Student: Which surface does this minibinder cover on its target, a NIPSNAP family protein from a Eubacteriaceae bacterium?

The target is: MVYEMRIYHIAAGKRKELENRFQNVTFSLLEKHGIEVCDYWLDEEGKTLCYICRFGDSAMRNGQWEAFKTDPEWKAAKAKSEEKGALVDKIESYVVMRPDYIRPLWKE

The starting binder is: QEETEEDRELRRELERALERIEEEGEDAYLELGEGVSVRITIDDEGHYIVYVKNKELRFTIEAFSPEVAFKSIIEIRREAEEEEAEERR

Here is the predicted structure of the unmutated complex.
Amino acid sequence: MVYEMRIYHIAAGKRKELENRFQNVTFSLLEKHGIEVCDYWLDEEGKTLCYICRFGDSAMRNGQWEAFKTDPEWKAAKAKSEEKGALVDKIESYVVMRPDYIRPLWKE
Amino acid sequence: QEETEEDRELRRELERALERIEEEGEDAYLELGEGVSVRITIDDEGHYIVYVKNKELRFTIEAFSPEVAFKSIIEIRREAEEEEAEERR
């Protein structure tokens, strides 16, 4: 298993629009492409959004992200939601591993 | 925080690096000191992909503007300098 921690830095004034896109489009398309979201968090000020997702291996991660990024449904939703500017300033990505001695506490 | 003269010099270096990426289509590589380096590329959407190596730590920043890319890289360098200073105390 390969885990990825993603931290979205929300553009000023775009919190609601980003949350709406995740709720209405992004999570469904992540599921469509097999990108399993383990957890999803928003900070108390609503300036950052983060989630952890997982993949079978690094090659699957690369292929699944490519399939997501080129999906016409995603491209259309991104273009529509960002007509007045990007919703995000930057995304940080950390590829991490779960140590063998750790048992998941939030099993689905 | 305000940029120091060293930060402004780095910003100028980064601006030149981004110009070369646009003109030549090749990745830019910068050494930031203290065991920190970055590789910068641009994706099909015009976003700057910054691959960071900080000693043993590796992570990626997708910056949606050149200004965000500049500020992120300056911040990475500044944090690495602060860590090194603390280790020497």
């Amino acid at each position: 298993m390969v885990y990825e921690m993603r931290i979205y830095h929300i553009a000023a004034g775009k919190r609601k629009e980003l949350e709406n896109r995740f709720q209405n489009v992004t999570f469904s398309l992540l599921e469509k492409h097999g990108i399993e979201v383990c957890d999803y968090w928003l900070d108390e000020e609503g300036k950052t959004l983060c989630y952890i997702c997982r993949f079978g291996d690094s090659a699957m991660r690369n292929g699944q992200w490519e399939a997501f990024k080129t999906d016409p449904e995603w491209k259309a939703a991104k273009a529509k939601s960002e007509e007045k500017g990007a919703l995000v300033d930057k995304i940080e990505s950390y590829v991490v591993m779960r140590p063998d001695y750790i048992r998941p506490l939030w099993k689905e | 925080q305000e940029e120091t003269e060293e930060d402004r010099e780095l910003r100028r270096e980064l601006e030149r690096a981004l110009e070369r990426i646009e003109e030549e289509g090749e990745d830019a590589y910068l050494e930031l000191g203290e065991g920190v380096s970055v590789r910068i590329t641009i994706d099909d959407e015009g976003h700057y992909i910054v691959y960071v190596k900080n000693k043993e730590l590796r992570f990626t920043i997708e910056a949606f503007s050149p200004e965000v890319a500049f500020k992120s890289i300056i911040e990475i360098r500044r944090e690495a300098e602060e860590e090194e200073a603390e280790e020497r105390r």

Tutor: Mainly an exposed strand, target Asp89 to Tyr94. The binder's fourth strand pairs with it, while the following loop and second helix lie against it. All structures and outcomes here come from computation, not experiment.

Student: The first candidate gives the binder valine in place of Phe64, glutamate in place of Ser72 and aspartate in place of Glu75. Would it bind better or worse?

Tutor: Loop residue Phe64 lies across target Val88 through Ile91. From the helix, Ser72 hydrogen-bonds to target Lys90, which Glu75 grazes. The prediction is far worse. Glu72 forms a salt bridge with that lysine and Asp75 has no steady partner, while Val64 touches only target Asp89. Losing the broad ring may be the cost.

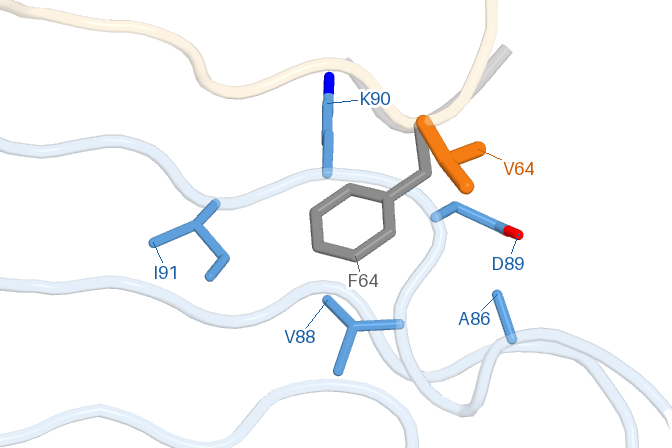
Valine in place of Phe64 near target Val88 to Ile91, with the old side chain gray, the new orange and target residues blue. Throughout, dashed lines are the polar contacts of just the one model drawn; some don't hold up in repeat predictions, and the text doesn't count them.

Student: How would you categorise glutamate in place of Asp43, aspartate in place of His47 and tyrosine in place of Phe59?

Tutor: Among these strand residues, Asp43 has no steady contact, His47 brushes target Lys78, and Phe59 rests on target Tyr94. The set is predicted to enhance affinity and becomes the working design. Glu43 and Asp47 form salt bridges with target Lys69 and Lys78 respectively, and Tyr59 keeps the ring contact. Complementing those positive charges probably helps, though no mutation is isolated.

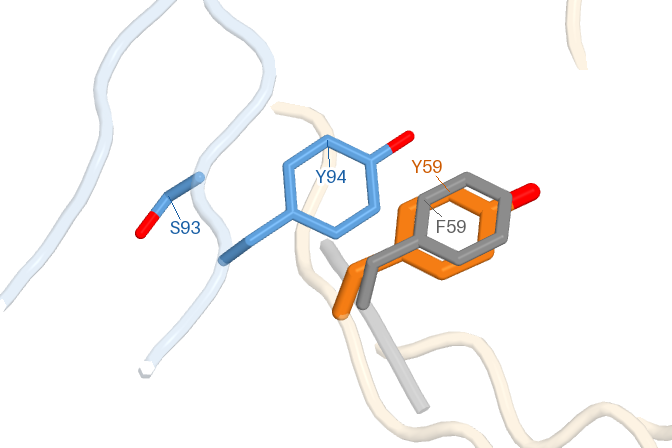
Tyrosine in place of Phe59, beside target Ser93 and Tyr94.

Student: Does a candidate with histidine in place of Asp47, alanine in place of Val68 and lysine in place of Glu81 outperform that?

Tutor: Asp47 pairs with target Lys78, helical Val68 sits against target Asp89 and Lys90, and Glu81 has no partner. It is predicted to underperform. Both recently gained salt bridges vanish, Ala68 scarcely reaches target Asp89, and Lys81 adds no contact. Lost charge pairing and thinner packing could both contribute.

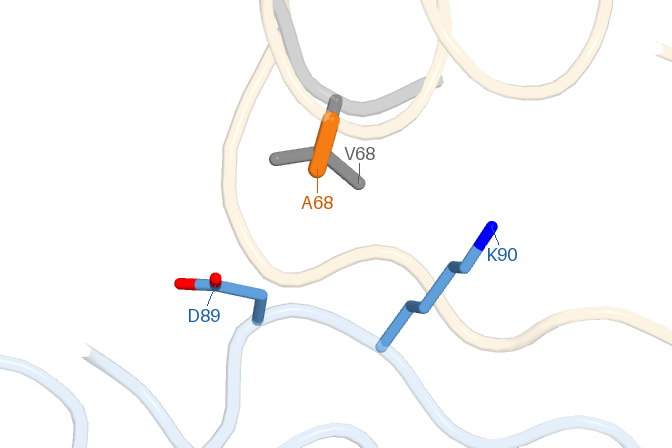
Alanine in place of Val68, beside target Asp89 and Lys90.

Student: With phenylalanine in place of Tyr59, tyrosine in place of Ile61 and isoleucine in place of Val68, would the binder hold more firmly?

Tutor: Tyr59 meets target Tyr94, while Ile61 and Val68 both lean on target Lys90. Much less firmly, by prediction. No reliable bound arrangement emerges, so contacts cannot explain it. Since the starting binder accommodates Phe59, crowding around the lysine is a reasonable guess.

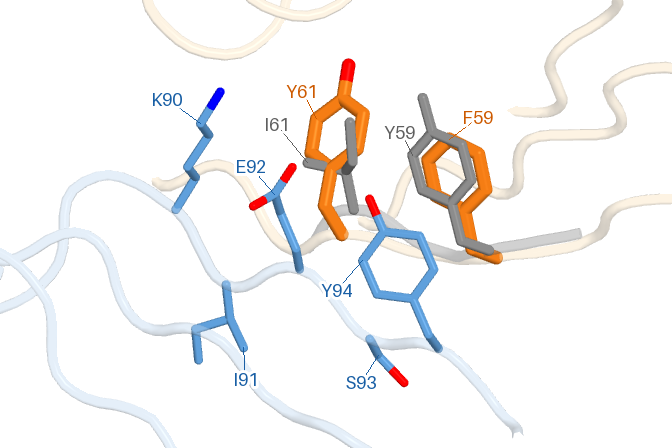
Tyrosine in place of Ile61 and phenylalanine in place of Tyr59, along target Lys90 to Tyr94.

Student: Suppose I order aspartate in place of Ala63 and leucine in place of both Phe64 and Val68. Does binding improve or drop?

Tutor: Ala63 skims target Asp89 and Lys90, Val68 presses on both, and Phe64 covers target Val88, Lys90 and Ile91. Predicted binding drops sharply. Asp63 pairs with target Lys78 but approaches the target's negative Glu82. Each leucine covers less than its predecessor, and Ser72 loses its hydrogen bond. Repulsion and poorer packing may outweigh the new bridge.

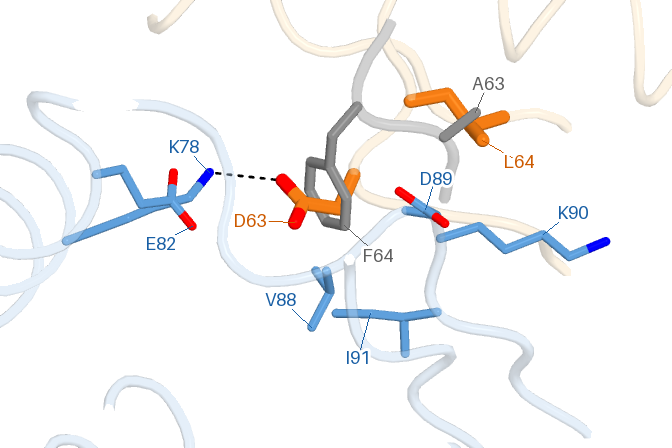
Leucine in place of Phe64 and aspartate in place of Ala63, near target Lys78, Glu82 and Lys90.

Student: Is the binder weaker with isoleucine in place of Leu18, asparagine in place of Val68 and isoleucine in place of Phe70?

Tutor: Of these helix residues, only Val68 touches the target, at Asp89 and Lys90. Not weaker, just about equivalent in the prediction, so the working design stays. Asn68 rests against target Asp89 and hydrogen-bonds to its backbone, perhaps offsetting lost packing on the lysine.

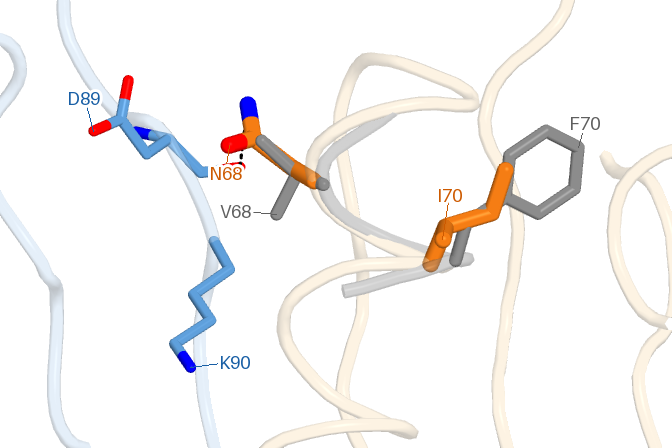
Asparagine in place of Val68 and isoleucine in place of Phe70, with target Asp89 and Lys90.

Student: Would aspartate in place of Glu43, glutamine in place of Glu62 and leucine in place of Phe64 bind better or worse?

Tutor: Both glutamates form salt bridges with target Lys69, and Phe64 covers the patch around target Ile91. Far worse, as modelled. Shorter Asp43 and neutral Gln62 lose those bridges, and Leu64 retains only its backbone hydrogen bond to target Asp89. Backbone pairing alone seems insufficient.

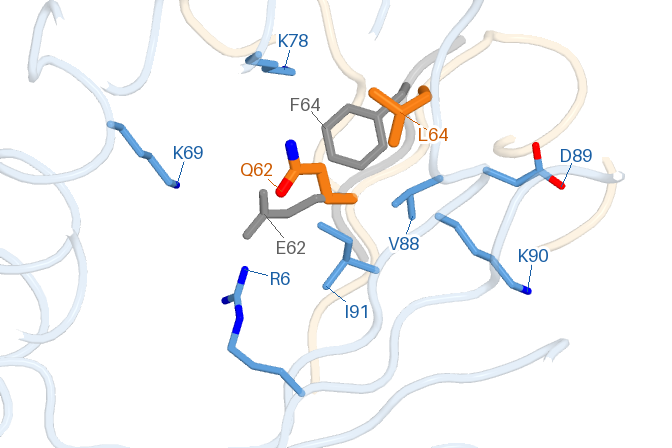
Leucine in place of Phe64 and glutamine in place of Glu62, near target Lys69, Asp89 and Ile91.

Student: Which category fits valine in place of Ile61, tyrosine in place of Phe64 and alanine in place of Ser72?

Tutor: All three originals contact target Lys90, Ser72 through a hydrogen bond. Strongly affinity-reducing, the prediction says. Val61 and Tyr64 keep their packing partners, but Ala72 cannot make that bond. Its loss may matter, as may the smaller valine or the ring's added hydroxyl.

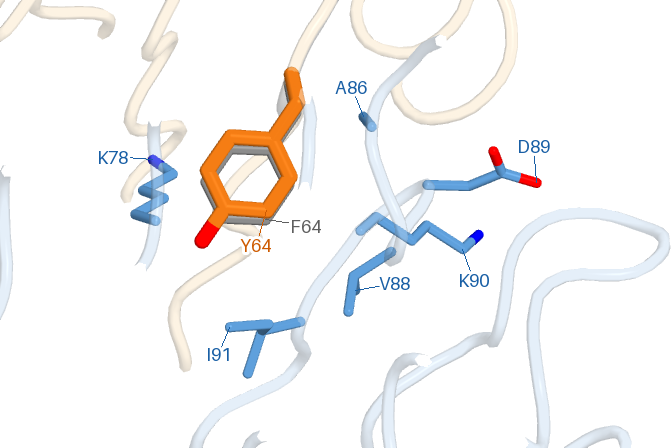
Tyrosine in place of Phe64, against target Val88 to Ile91.

Student: Does aspartate in place of Glu45, with valine in place of Glu62 and alanine in place of Ser72, outperform the working design?

Tutor: There, loop residue Glu45 has no steady contact, Glu62 pairs with target Lys69, and Ser72 bonds to target Lys90. It is expected to underperform badly. Val62 keeps the backbone bond to target Ile91 and rests against it, but Asp45 and Ala72 merely brush the lysines. Losing both polar interactions is the likely cause.

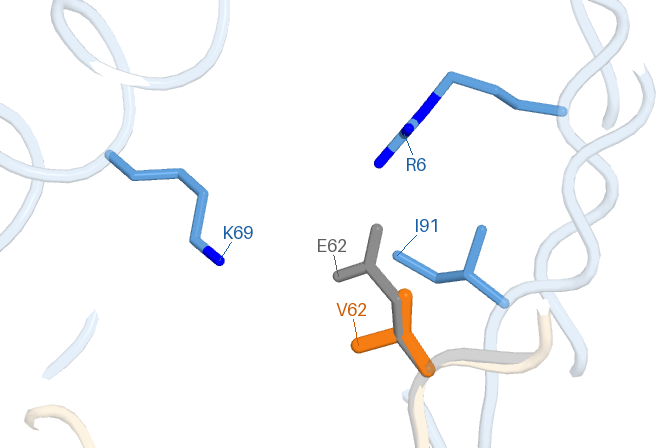
Valine in place of Glu62, near target Arg6, Lys69 and Ile91.

Student: Would the hold be firmer with aspartate in place of Glu43, isoleucine in place of Thr60 and glycine in place of Glu62?

Tutor: The glutamates engage target Lys69, and the backbones of Thr60 and Glu62 pair with target Ser93 and Ile91. The computed hold is far looser, with no trustworthy placement of the binder. Flexible glycine may unsettle the pairing strand while also removing a charge.

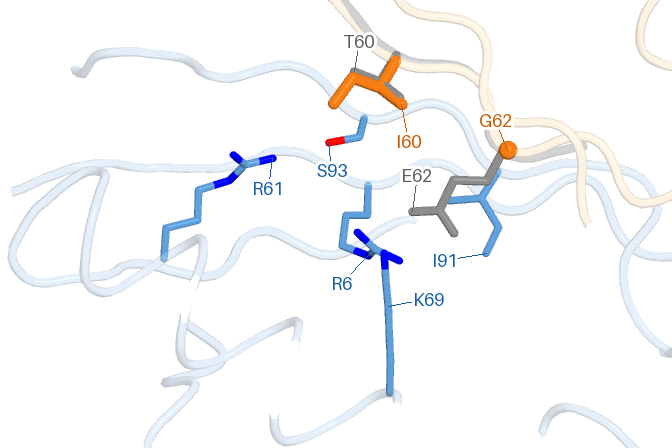
Glycine in place of Glu62 and isoleucine in place of Thr60, near target Lys69, Ile91 and Ser93.

Student: If I order isoleucine in place of Glu43, arginine in place of Glu45 and alanine in place of Ile61, should I expect better or worse binding?

Tutor: Glu43 pairs with target Lys69, Glu45 is unengaged, and Ile61 supports target Lys90. Expect much worse. Ile43 only grazes target Lys75, Arg45 finds no partner, and Ala61 still meets its lysine. Binder Tyr51 and Tyr59 gain hydrogen bonds to target Lys69 and Glu92, apparently too little to offset the lost negative charge and smaller side chain at 61.

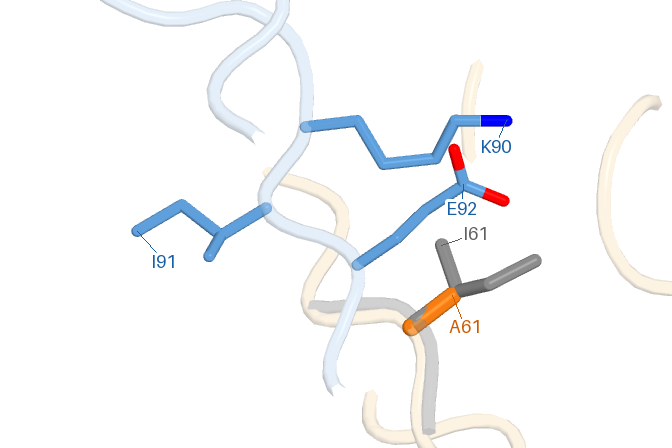
Alanine in place of Ile61, beside target Lys90, Ile91 and Glu92.

Student: Might aspartate in place of Glu45, valine in place of Glu62 and threonine in place of Ser72 weaken the binder?

Tutor: Again, Glu45 is free, while Glu62 and Ser72 hold target Lys69 and Lys90. Yes, it is predicted weaker, though less severely than the matching candidate with Ala72. Thr72 preserves the hydrogen bond, and Asp45 now bridges to target Lys69. Those candidates differ only at 72, suggesting that a hydroxyl helps there.

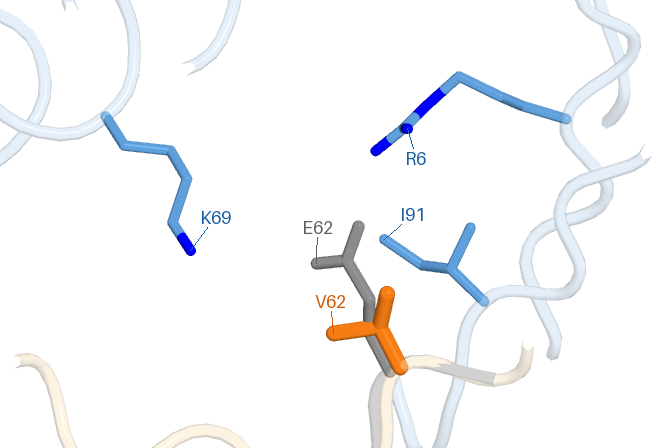
Valine in place of Glu62, with target Arg6, Lys69 and Ile91.

Student: Would proline in place of Glu5, aspartate in place of Glu31 and alanine in place of Glu84 do better or worse?

Tutor: These sit in the first helix, first strand and second helix, none steadily touching the target. Predicted binding is better, and this becomes the working design. The replacements make no steady contacts either, so the interface does not explain the gain. An effect on the binder's own fold is possible.

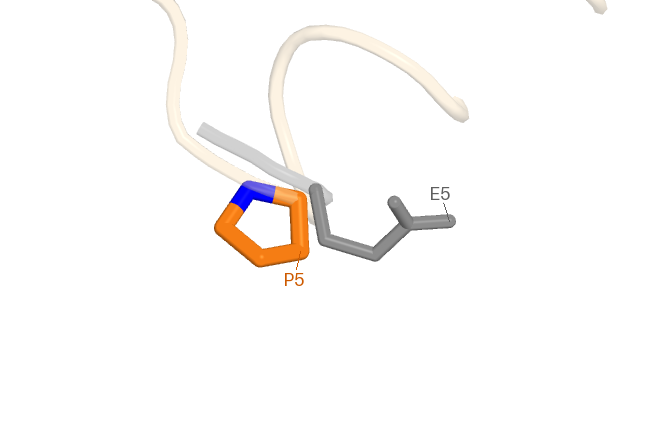
Proline in place of Glu5, with no target residue close enough to show.

Student: How would you classify asparagine in place of Val68, leucine in place of Ala69 and isoleucine in place of Phe70?

Tutor: Only Val68 reaches the target, at Asp89 and Lys90. The set is modelled as affinity-reducing. Asn68 touches target Asp89 without its earlier hydrogen bond, although binder Glu75 gains a salt bridge to target Lys90. Since Asn68 and Ile70 are tolerated in an earlier candidate, bulky Leu69 may be shifting the helix.

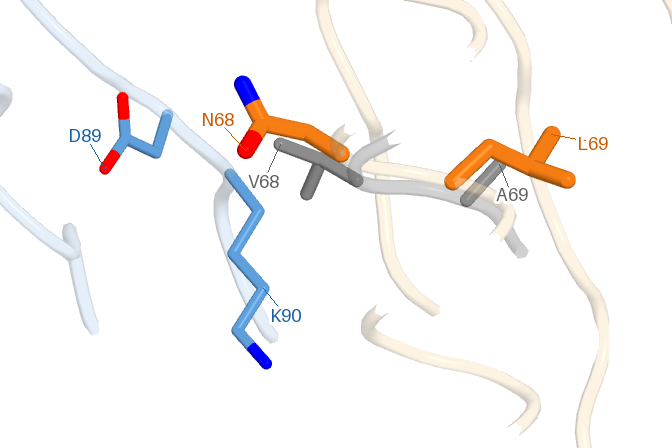
Asparagine in place of Val68 and leucine in place of Ala69, near target Asp89 and Lys90.

Student: Does alanine in place of Val68, with valine in place of Ile73 and glutamate in place of Ala84, outperform the working design?

Tutor: Val68 again supplies the only contacts, with target Asp89 and Lys90. No, its computed binding falls short. Ala68 hardly touches the aspartate, and the others stay uninvolved. Both Ala68 candidates lose ground, so alanine may be too small, though neither isolates it.

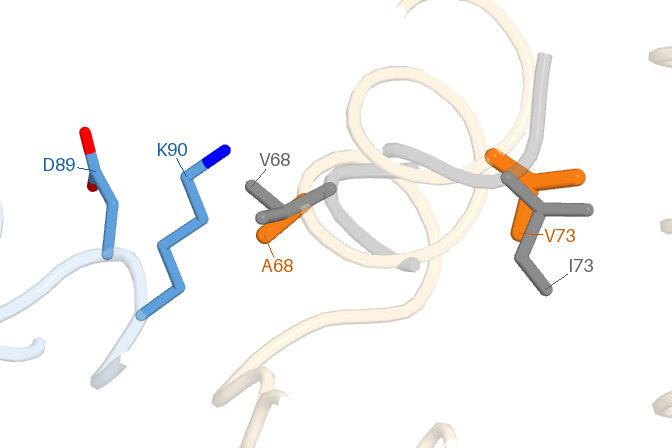
Alanine in place of Val68 and valine in place of Ile73, with target Asp89 and Lys90.

Student: Would asparagine in place of Glu62, aspartate in place of Phe64 and glutamine in place of Glu75 give a firmer hold?

Tutor: Glu62 pairs with target Lys69, Phe64 covers target Val88, Lys90 and Ile91, and Glu75 skims target Lys90. The predicted hold is far less firm, with no dependable complex to inspect. Removing a salt bridge and putting charge on a largely nonpolar patch are plausible causes.

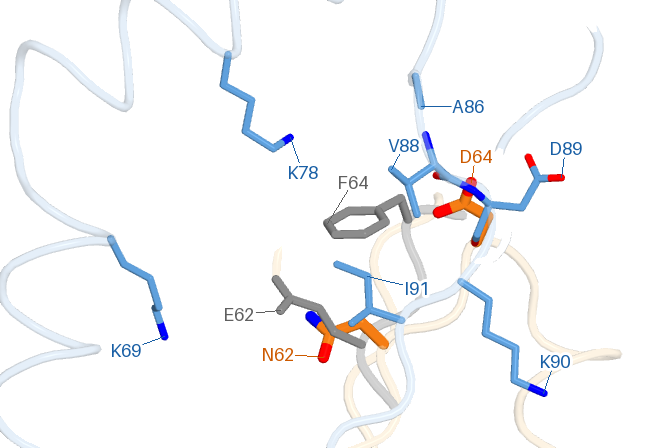
Aspartate in place of Phe64 and asparagine in place of Glu62, near target Lys69 and Val88 to Ile91.

Student: Which design comes out best overall?

Tutor: The one carrying Pro5, Asp31, Glu43, Asp47, Tyr59 and Ala84, which is predicted to bind better than the start through a confidently modelled interface.

Its sequence is: QEETPEDRELRRELERALERIEEEGEDAYLDLGEGVSVRITIEDEGDYIVYVKNKELRYTIEAFSPEVAFKSIIEIRREAEEEAAEERR

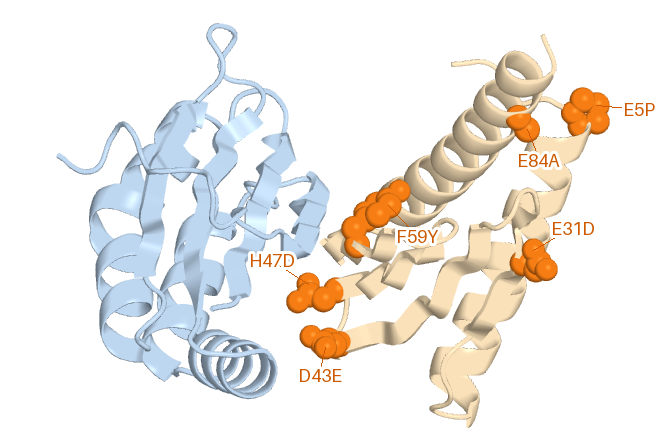
The final complex, target pale blue and binder pale orange, with side chains that differ from the start as orange spheres.

Student: So what does this target want from a binder?

Tutor: The predictions favor an intact strand pairing, with binder Thr60, Glu62 and Phe64 bonding through their backbones to target Ser93, Ile91 and Asp89. Side-chain preferences are inferred from grouped mutations. They point to phenylalanine at 64, an aromatic ring at 59 against target Tyr94, and Ile61, Val68 and a small hydroxyl at 72 surrounding target Lys90. Asparagine can be tolerated at 68.

They also favor glutamates at 43 and 62 facing target Lys69. Binder Asp47 is retained, although its bridge to target Lys78 is not among the final contacts. Candidates fare worse when they replace Phe64, resize Ile61, shrink 68 or 72 to alanine, or give up either of those glutamates.